# Nanobody mutations against an AraC effector-binding domain-containing protein

The target is an AraC effector-binding domain-containing protein: MGYVIEMIETEEQPTLIMKAITPVGDLPKILGKAFGDIIGYIMELGEQPIGPAFVGYFNMDMEKLEVEIGFPVSKELPGKGEILAGHIPAGKQVTCMYKGPYMEMPPAYEAITDWMKENGHTPKGVVYEFYYNSPEEVPESELLTKIVFLVA

The starting nanobody, numbered sequentially like the target: QVQLQESGGGLVMTGGSLRLSCAVSGRISSRLAVAWFRQAPGKEREFVSGMSWSSGSSYSADSVKDRFTISRDKTKNTVYLQMNSLKPEDTAVYYCAASDDVLPKLPTYDEVYDYWGQGTQVTVSS

Here is the predicted structure of the unmutated complex.
Amino acid sequence: MGYVIEMIETEEQPTLIMKAITPVGDLPKILGKAFGDIIGYIMELGEQPIGPAFVGYFNMDMEKLEVEIGFPVSKELPGKGEILAGHIPAGKQVTCMYKGPYMEMPPAYEAITDWMKENGHTPKGVVYEFYYNSPEEVPESELLTKIVFLVA
Amino acid sequence: QVQLQESGGGLVMTGGSLRLSCAVSGRISSRLAVAWFRQAPGKEREFVSGMSWSSGSSYSADSVKDRFTISRDKTKNTVYLQMNSLKPEDTAVYYCAASDDVLPKLPTYDEVYDYWGQGTQVTVSS
Repeated sequence: MGYVIEMIETEEQPTLIMKAITPVGDLPKILGKAFGDIIGYIMELGEQPIGPAFVGYFNMDMEKLEVEIGFPVSKELPGKGEILAGHIPAGKQVTCMYKGPYMEMPPAYEAITDWMKENGHTPKGVVYEFYYNSPEEVPESELLTKIVFLVA
Repeated sequence: QVQLQESGGGLVMTGGSLRLSCAVSGRISSRLAVAWFRQAPGKEREFVSGMSWSSGSSYSADSVKDRFTISRDKTKNTVYLQMNSLKPEDTAVYYCAASDDVLPKLPTYDEVYDYWGQGTQVTVSS
């Protein structure tokens, strides 16, 4: 079974985010709280997210993992406290819509990496994951996750 | 809250087979992931194979995917690693590890796993 991988060029995407530097073991707790706080604030503003919750990974140091956690929004919105106005930068992205269990995602990442090499794309070292549903909502076989590599 | 005990290691000739067992006790959540890691002398611990406890979905490292199979028996609360066509480079201490919350991107990183067994030695001789 092959993965559908494509390169696209995008406009800047406004977001509301929280930033964290954390050991990876603490990340699930941090994500749960951040998603709840940010969605609550978006609703307080009378807005709605225009896409799914996401995590942006800015390094792979598992003891000091640097992440941005958030939601895309339709326009620039003000921050509040730890919630910051952010953006996903304009530019080239290599994307893959993955359907399946999280345990089986490593082959998808491998395929994307190989595809970028074969097609001459240089990753910038930032990867986003967009979560279209959750294990609480669907069986693992139906989990839907968009993987996005920022490329030069 | 989860305890892990490996067994089944030993000495085997090149080309032979071993079956490792990991007995899982304590509170087993529906989100539990179990994985095998190994560490050869002087090397970093590396991922071998992992699986979701509830669904049985699994992933194995490229170096072993054609030779090793992970499985589980829910009635015995045991995870197995069937190792076939063993090579000298498979010589290592094999560890069973578990986590209640495996992140989508990170199931192969040992830092994600909270619970660890003591390890069992596998030695493959020529």

Every structure and binding effect here is computed, and none is measured.

## S to K at position 55

Is S to K at position 55 harmful or helpful? Very harmful, the prediction says. In the binder's CDR2 loop, S55 hydrogen-bonds to target E140. Lysine only rests against that glutamate, while binder S57 picks up a bond to it. Bulk may outweigh complementary charge here.

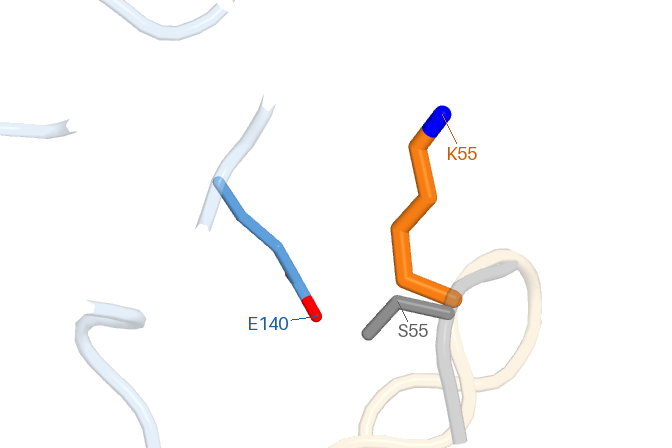
S to K at position 55 beside target E140, with the old side chain gray, the new one orange and the target blue. Each close-up shows one of several predicted models, with close polar atoms joined by dashes; some don't hold up in repeat predictions, and the text doesn't count them.

## E to L at position 111

Does E to L at position 111 leave affinity intact? No, predicted affinity drops sharply. This CDR3 glutamate lies against target M62. Leucine might seem a natural partner for methionine, but the design has no reliable binding pose, leaving the cause unclear.

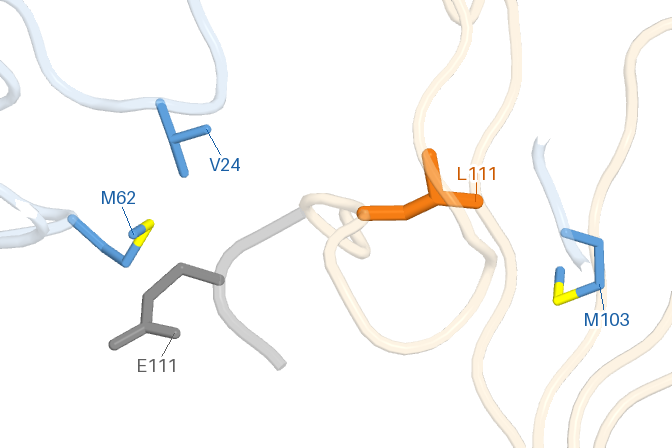
E to L at position 111, overlaid on the parent pose near target V24, M62 and M103.

## K to P at position 105

Should K to P at position 105 weaken binding? Yes, the design is expected to bind worse than the parent sequence. K105 in CDR3 contacts target Y57, M60 and Y109. Proline finds no lasting partner, and its neighbours lose target V24, L27 and M105. Its short, rigid ring probably sacrifices reach and reshapes the loop.

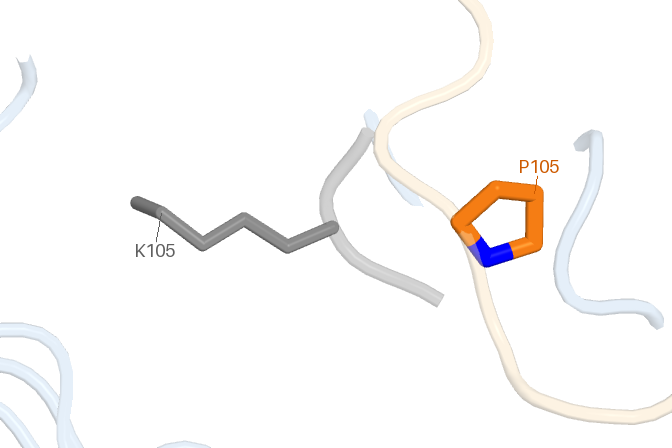
K to P at position 105, with the old binder overlaid on the new pose.

## Y to L at position 113

Could you say whether Y to L at position 113 is favourable? It is predicted to be strongly unfavourable. Y113 in CDR3 only grazes target M103, yet the design cannot be placed confidently. So faint a contact explains little; perhaps the ring supports the loop itself.

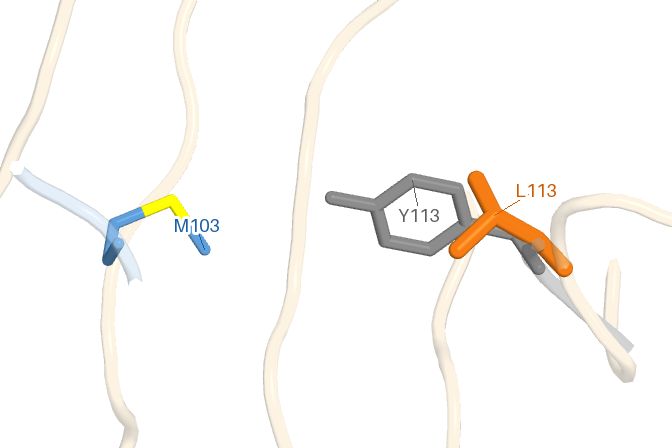
Y to L at position 113, overlaid on the parent pose near target M103.

## L to F at position 106

Where does L to F at position 106 stand against the parent sequence? Far ahead in predicted binding, so it is carried forward. The CDR3 leucine touches target V24 and M62; phenylalanine keeps both and adds Y57 and M60. The larger ring seems to fill this hydrophobic pocket better. The gain comes despite binder S58 losing its backbone hydrogen bond to target E104, and binder P104 leaving target Y131.

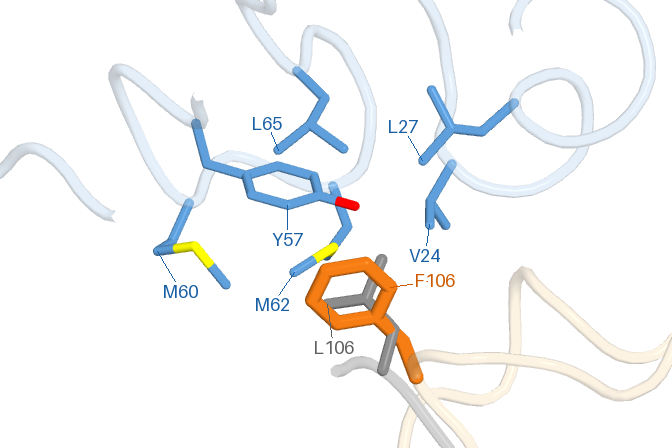
L to F at position 106 among target V24, Y57, M60 and M62.

## S to N at position 55

Does S to N at position 55 help or harm the complex? It harms the modelled complex. Serine's hydrogen bond to target E140 gives way to glancing contacts with target P101, E140 and S141, although binder S58 regains its backbone bond. Again, a larger residue appears to fit poorly.

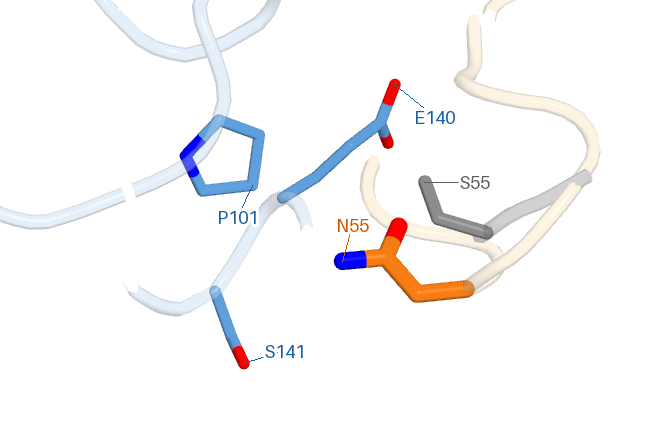
S to N at position 55 near target P101, E140 and S141.

## S to T at position 52, Y to H at 59, F to K at 106

Does affinity survive these mutations together? No, computed affinity falls steeply, and no dependable pose emerges. In the parent sequence, CDR2's S52 hydrogen-bonds to target E140, while binder Y59 bonds to target E110 and lies along M103, P106 and P107. Putting a charge in the hydrophobic pocket around binder F106 is plausibly costly, but no mutation is isolated.

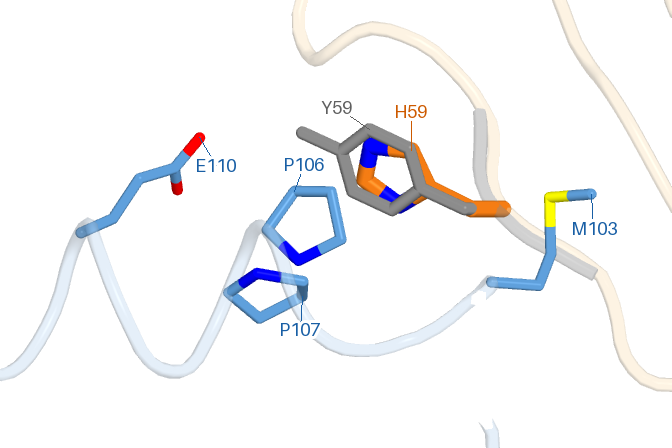
Y to H at position 59, overlaid on the parent pose near target M103, P106, P107 and E110.

## S to D at position 57, Y to R at 109, E to D at 111

Should this combination bind worse than the parent sequence? Yes, far worse in the prediction, with no trustworthy pose. Beforehand, binder S57 touches target P101 and E104, binder Y109 touches target M62, and binder E111 touches target V24. Aspartate near glutamate, or arginine against methionine, could be unwelcome, though their effects cannot be separated.

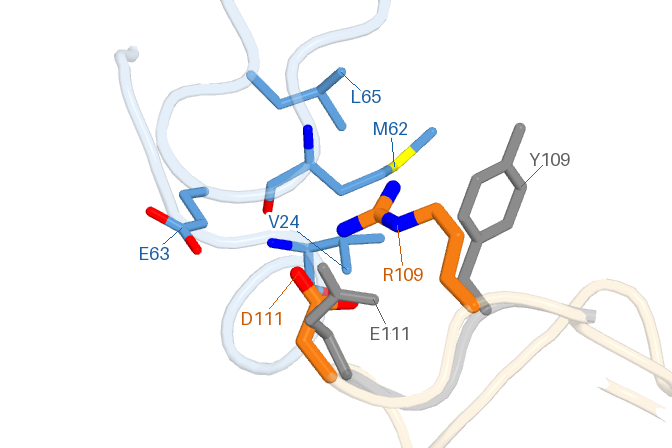
Y to R at position 109 and E to D at 111, overlaid on the parent pose near target V24, M62, E63 and L65.

## S to E at position 58, L to N at 103, Y to F at 113

Are these mutations favourable together? No, they are predicted to be highly unfavourable, and the binder's placement becomes uncertain. In the parent model, S58 and Y113 only brush the target and L103 has no consistent partner, so direct contacts do not explain the loss.

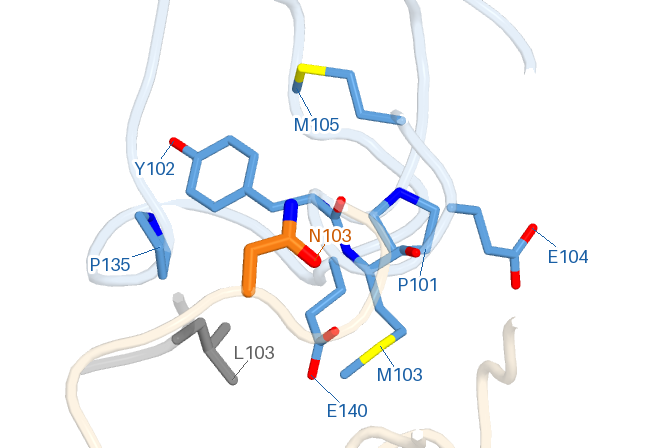
L to N at position 103, overlaid on the parent pose near target Y102, M103 and M105.

## S to R at position 57

Where does S to R at position 57 place the design? Far behind the parent sequence in predicted binding. Arginine keeps this CDR2 position's contacts with target P101 and E104, and binder L103 gains target Y102. A positive charge near glutamate looks attractive, and the contacts leave the setback unexplained.

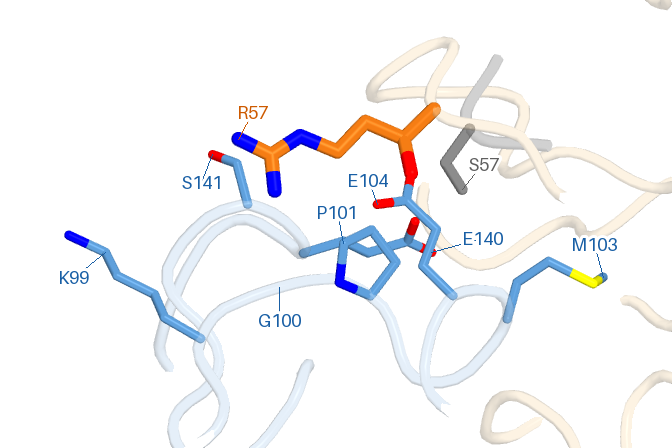
S to R at position 57 near target K99, P101, E104 and E140.

## S to N at position 52, S to T at 57, S to W at 58

Is this set of CDR2 mutations harmful or helpful? Very harmful, by computation. Binder N52 still hydrogen-bonds to target E140, binder T57 still meets target P101 and E104, and binder W58 merely skims target M103 and E104, as serine does. Added bulk may strain the loop, but the unchanged contacts identify no culprit.

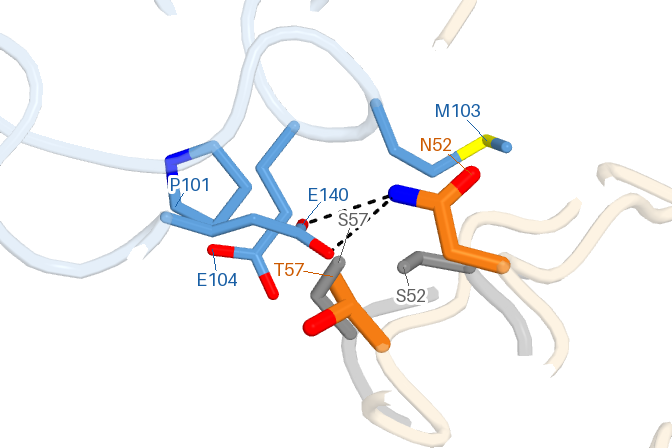
S to T at position 57 and S to N at 52 near target P101, M103, E104 and E140.

## S to K at position 57

Does S to K at position 57 preserve affinity? No, predicted affinity drops. Lysine, like serine, sits against target P101 and E104. Taken with arginine, this suggests that long, positive side chains suit the position poorly.

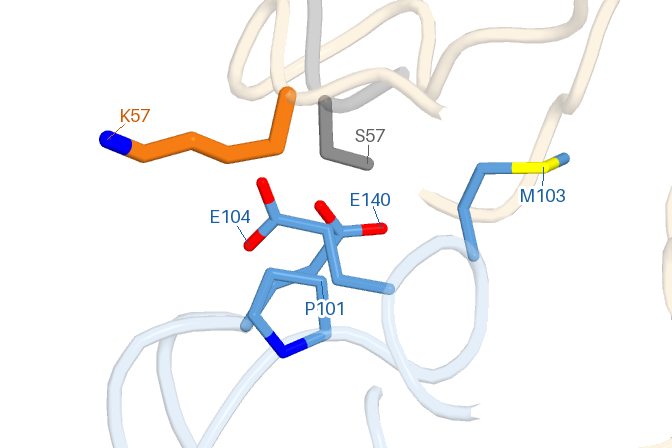
S to K at position 57 near target P101, M103, E104 and E140.

## P to L at position 104

Should we expect weaker binding from P to L at position 104? Yes, it is predicted to be weaker than with the parent sequence. This CDR3 proline grazes target Y102; leucine also grazes target M103, and binder K105 gains contact with target E129. No contact is lost, so proline's value may lie in stiffening the loop.

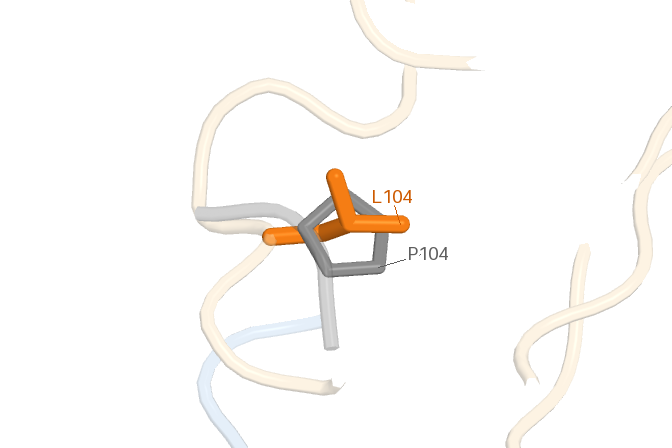
P to L at position 104 in close-up.

## S to G at position 55

Would you call S to G at position 55 favourable? Yes, predicted binding improves, and G55 joins F106 in the parent sequence. Glycine gives up serine's hydrogen bond to target E140, but backbone bonds appear from binder S57 to target E140 and from binder S58 to target E104. A tiny, flexible residue may let CDR2 settle, which also fits the losses with lysine and asparagine.

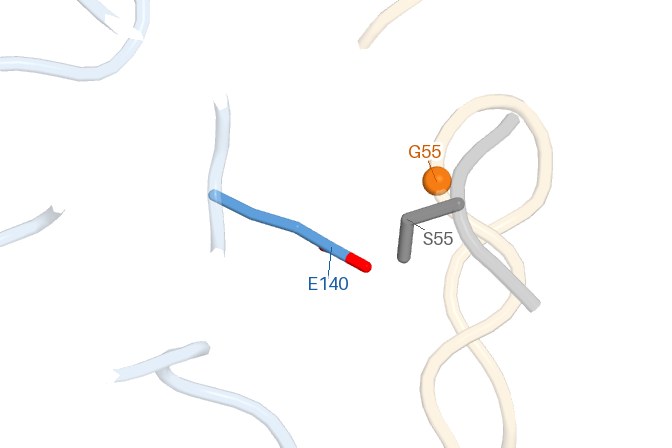
S to G at position 55 beside target E140.

## L to I at position 103

How does L to I at position 103 compare with the parent sequence? It falls far behind in modelled binding. L103 in CDR3 now rests on target L27 and P28, whereas isoleucine meets target M103 instead. Binder E111 also leaves target M62 and approaches the like-charged target E63. Branching nearer the backbone may rearrange the loop.

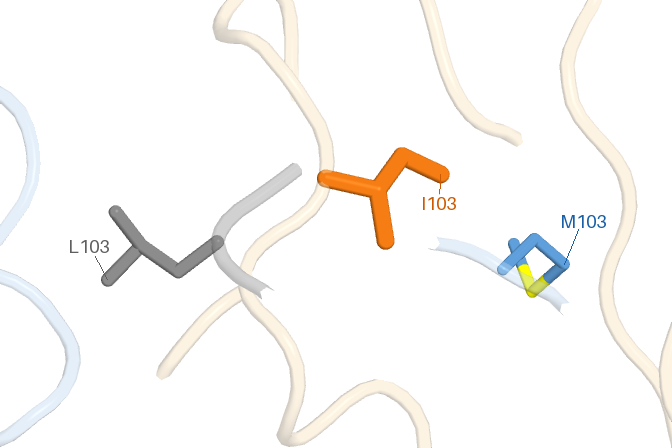
L to I at position 103 near target M103, with the old binder overlaid on the new pose.

## S to G at position 52, L to Y at 103, F to I at 106

Do these mutations help or harm the complex? They are predicted to harm it greatly, leaving no convincing pose. They remove the hydroxyl that bonds to target E140, enlarge the residue against target L27 and P28, and take the ring from a pocket that now includes target L65. Any of these could contribute.

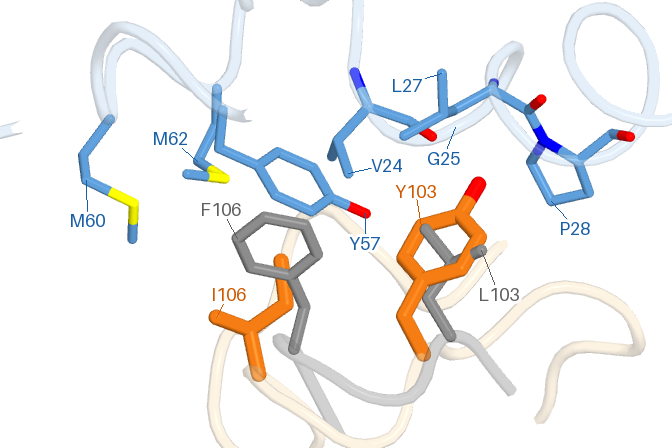
L to Y at position 103 and F to I at 106, overlaid on the parent pose near target V24, L27, P28 and Y57.

## K to R at position 105, E to Q at 111, V to A at 112

Do these CDR3 mutations leave affinity unchanged? No, predicted affinity increases, and all three are carried forward. Arginine keeps lysine's contacts with target Y57 and Y109 and its backbone bond to target E129, and adds target M60. Binder Q111 stays on target M62 without the negative charge, while A112 loosens valine's contact with target V24.

Elsewhere, binder L103 gains target L31 and binder P104 gains target E129, though S58 loses its backbone bond. Broader packing or less repulsion could be responsible, but the credit belongs to the group.

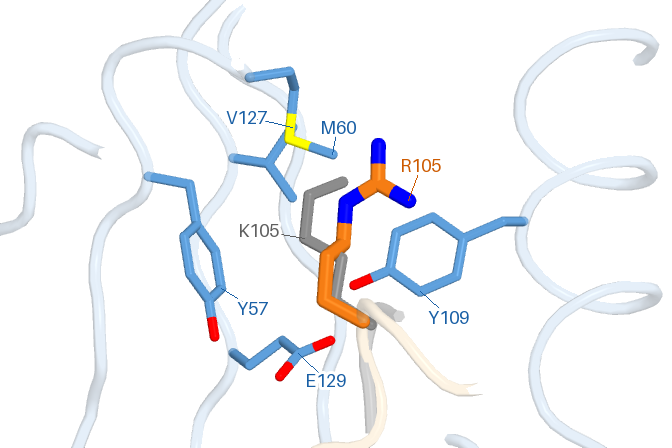
K to R at position 105 among target Y57, M60, Y109 and E129.

## F to Y at position 106

Should the design with F to Y at position 106 bind worse? Yes, it is computed to be worse than the parent sequence. Both rings contact target V24, Y57, M60, M62 and L65. However, binder R105 loses its bond to target E129, and binder L103 and T108 lose target L31 and P106, respectively. Accommodating a hydroxyl in this hydrophobic pocket may displace the loop.

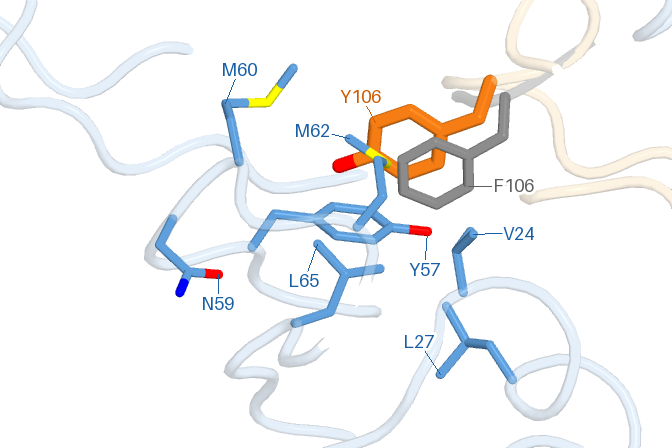
F to Y at position 106 among target V24, Y57, M60, M62 and L65.

## What does this target want from a binder?

The best design carries G55, R105, F106, Q111 and A112. It has a confidently modelled interface and is predicted to bind far better than the start.

Its sequence: QVQLQESGGGLVMTGGSLRLSCAVSGRISSRLAVAWFRQAPGKEREFVSGMSWSGGSSYSADSVKDRFTISRDKTKNTVYLQMNSLKPEDTAVYYCAASDDVLPRFPTYDQAYDYWGQGTQVTVSS

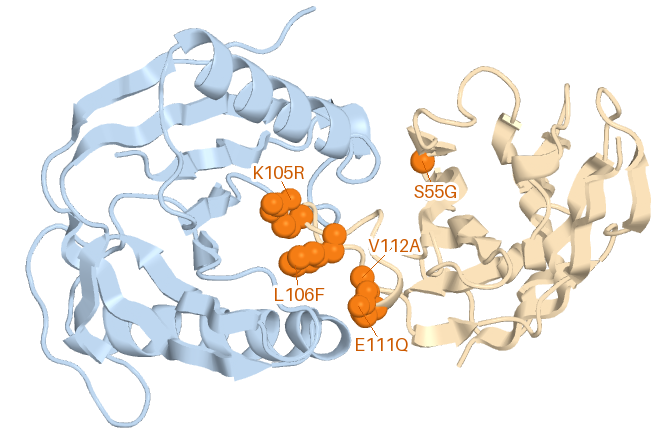
The final complex, with the target pale blue, the binder pale orange and the mutated side chains as orange spheres.

The predictions favour a closely fitted, largely hydrophobic CDR3. Binder position 106 suits phenylalanine, set among target V24, Y57, M60, M62 and L65. Position 103 suits leucine against target L27, P28 and L31, position 104 suits proline, and position 105 suits a long side chain that reaches target Y57, M60 and Y109. Binder R105, Q111 and A112 are supported only together.

In CDR2, they favour small residues: glycine at 55, with serines at 52 and 57 hydrogen-bonding to target E140. Binder Y59 bonds to target E110, and R31 in CDR1 forms a salt bridge with target E136, though neither is tested alone.

They disfavour larger residues at binder position 55, long positive ones at 57, isoleucine at 103, proline at 105, a ring hydroxyl at 106, and leucine at 104, 111 or 113.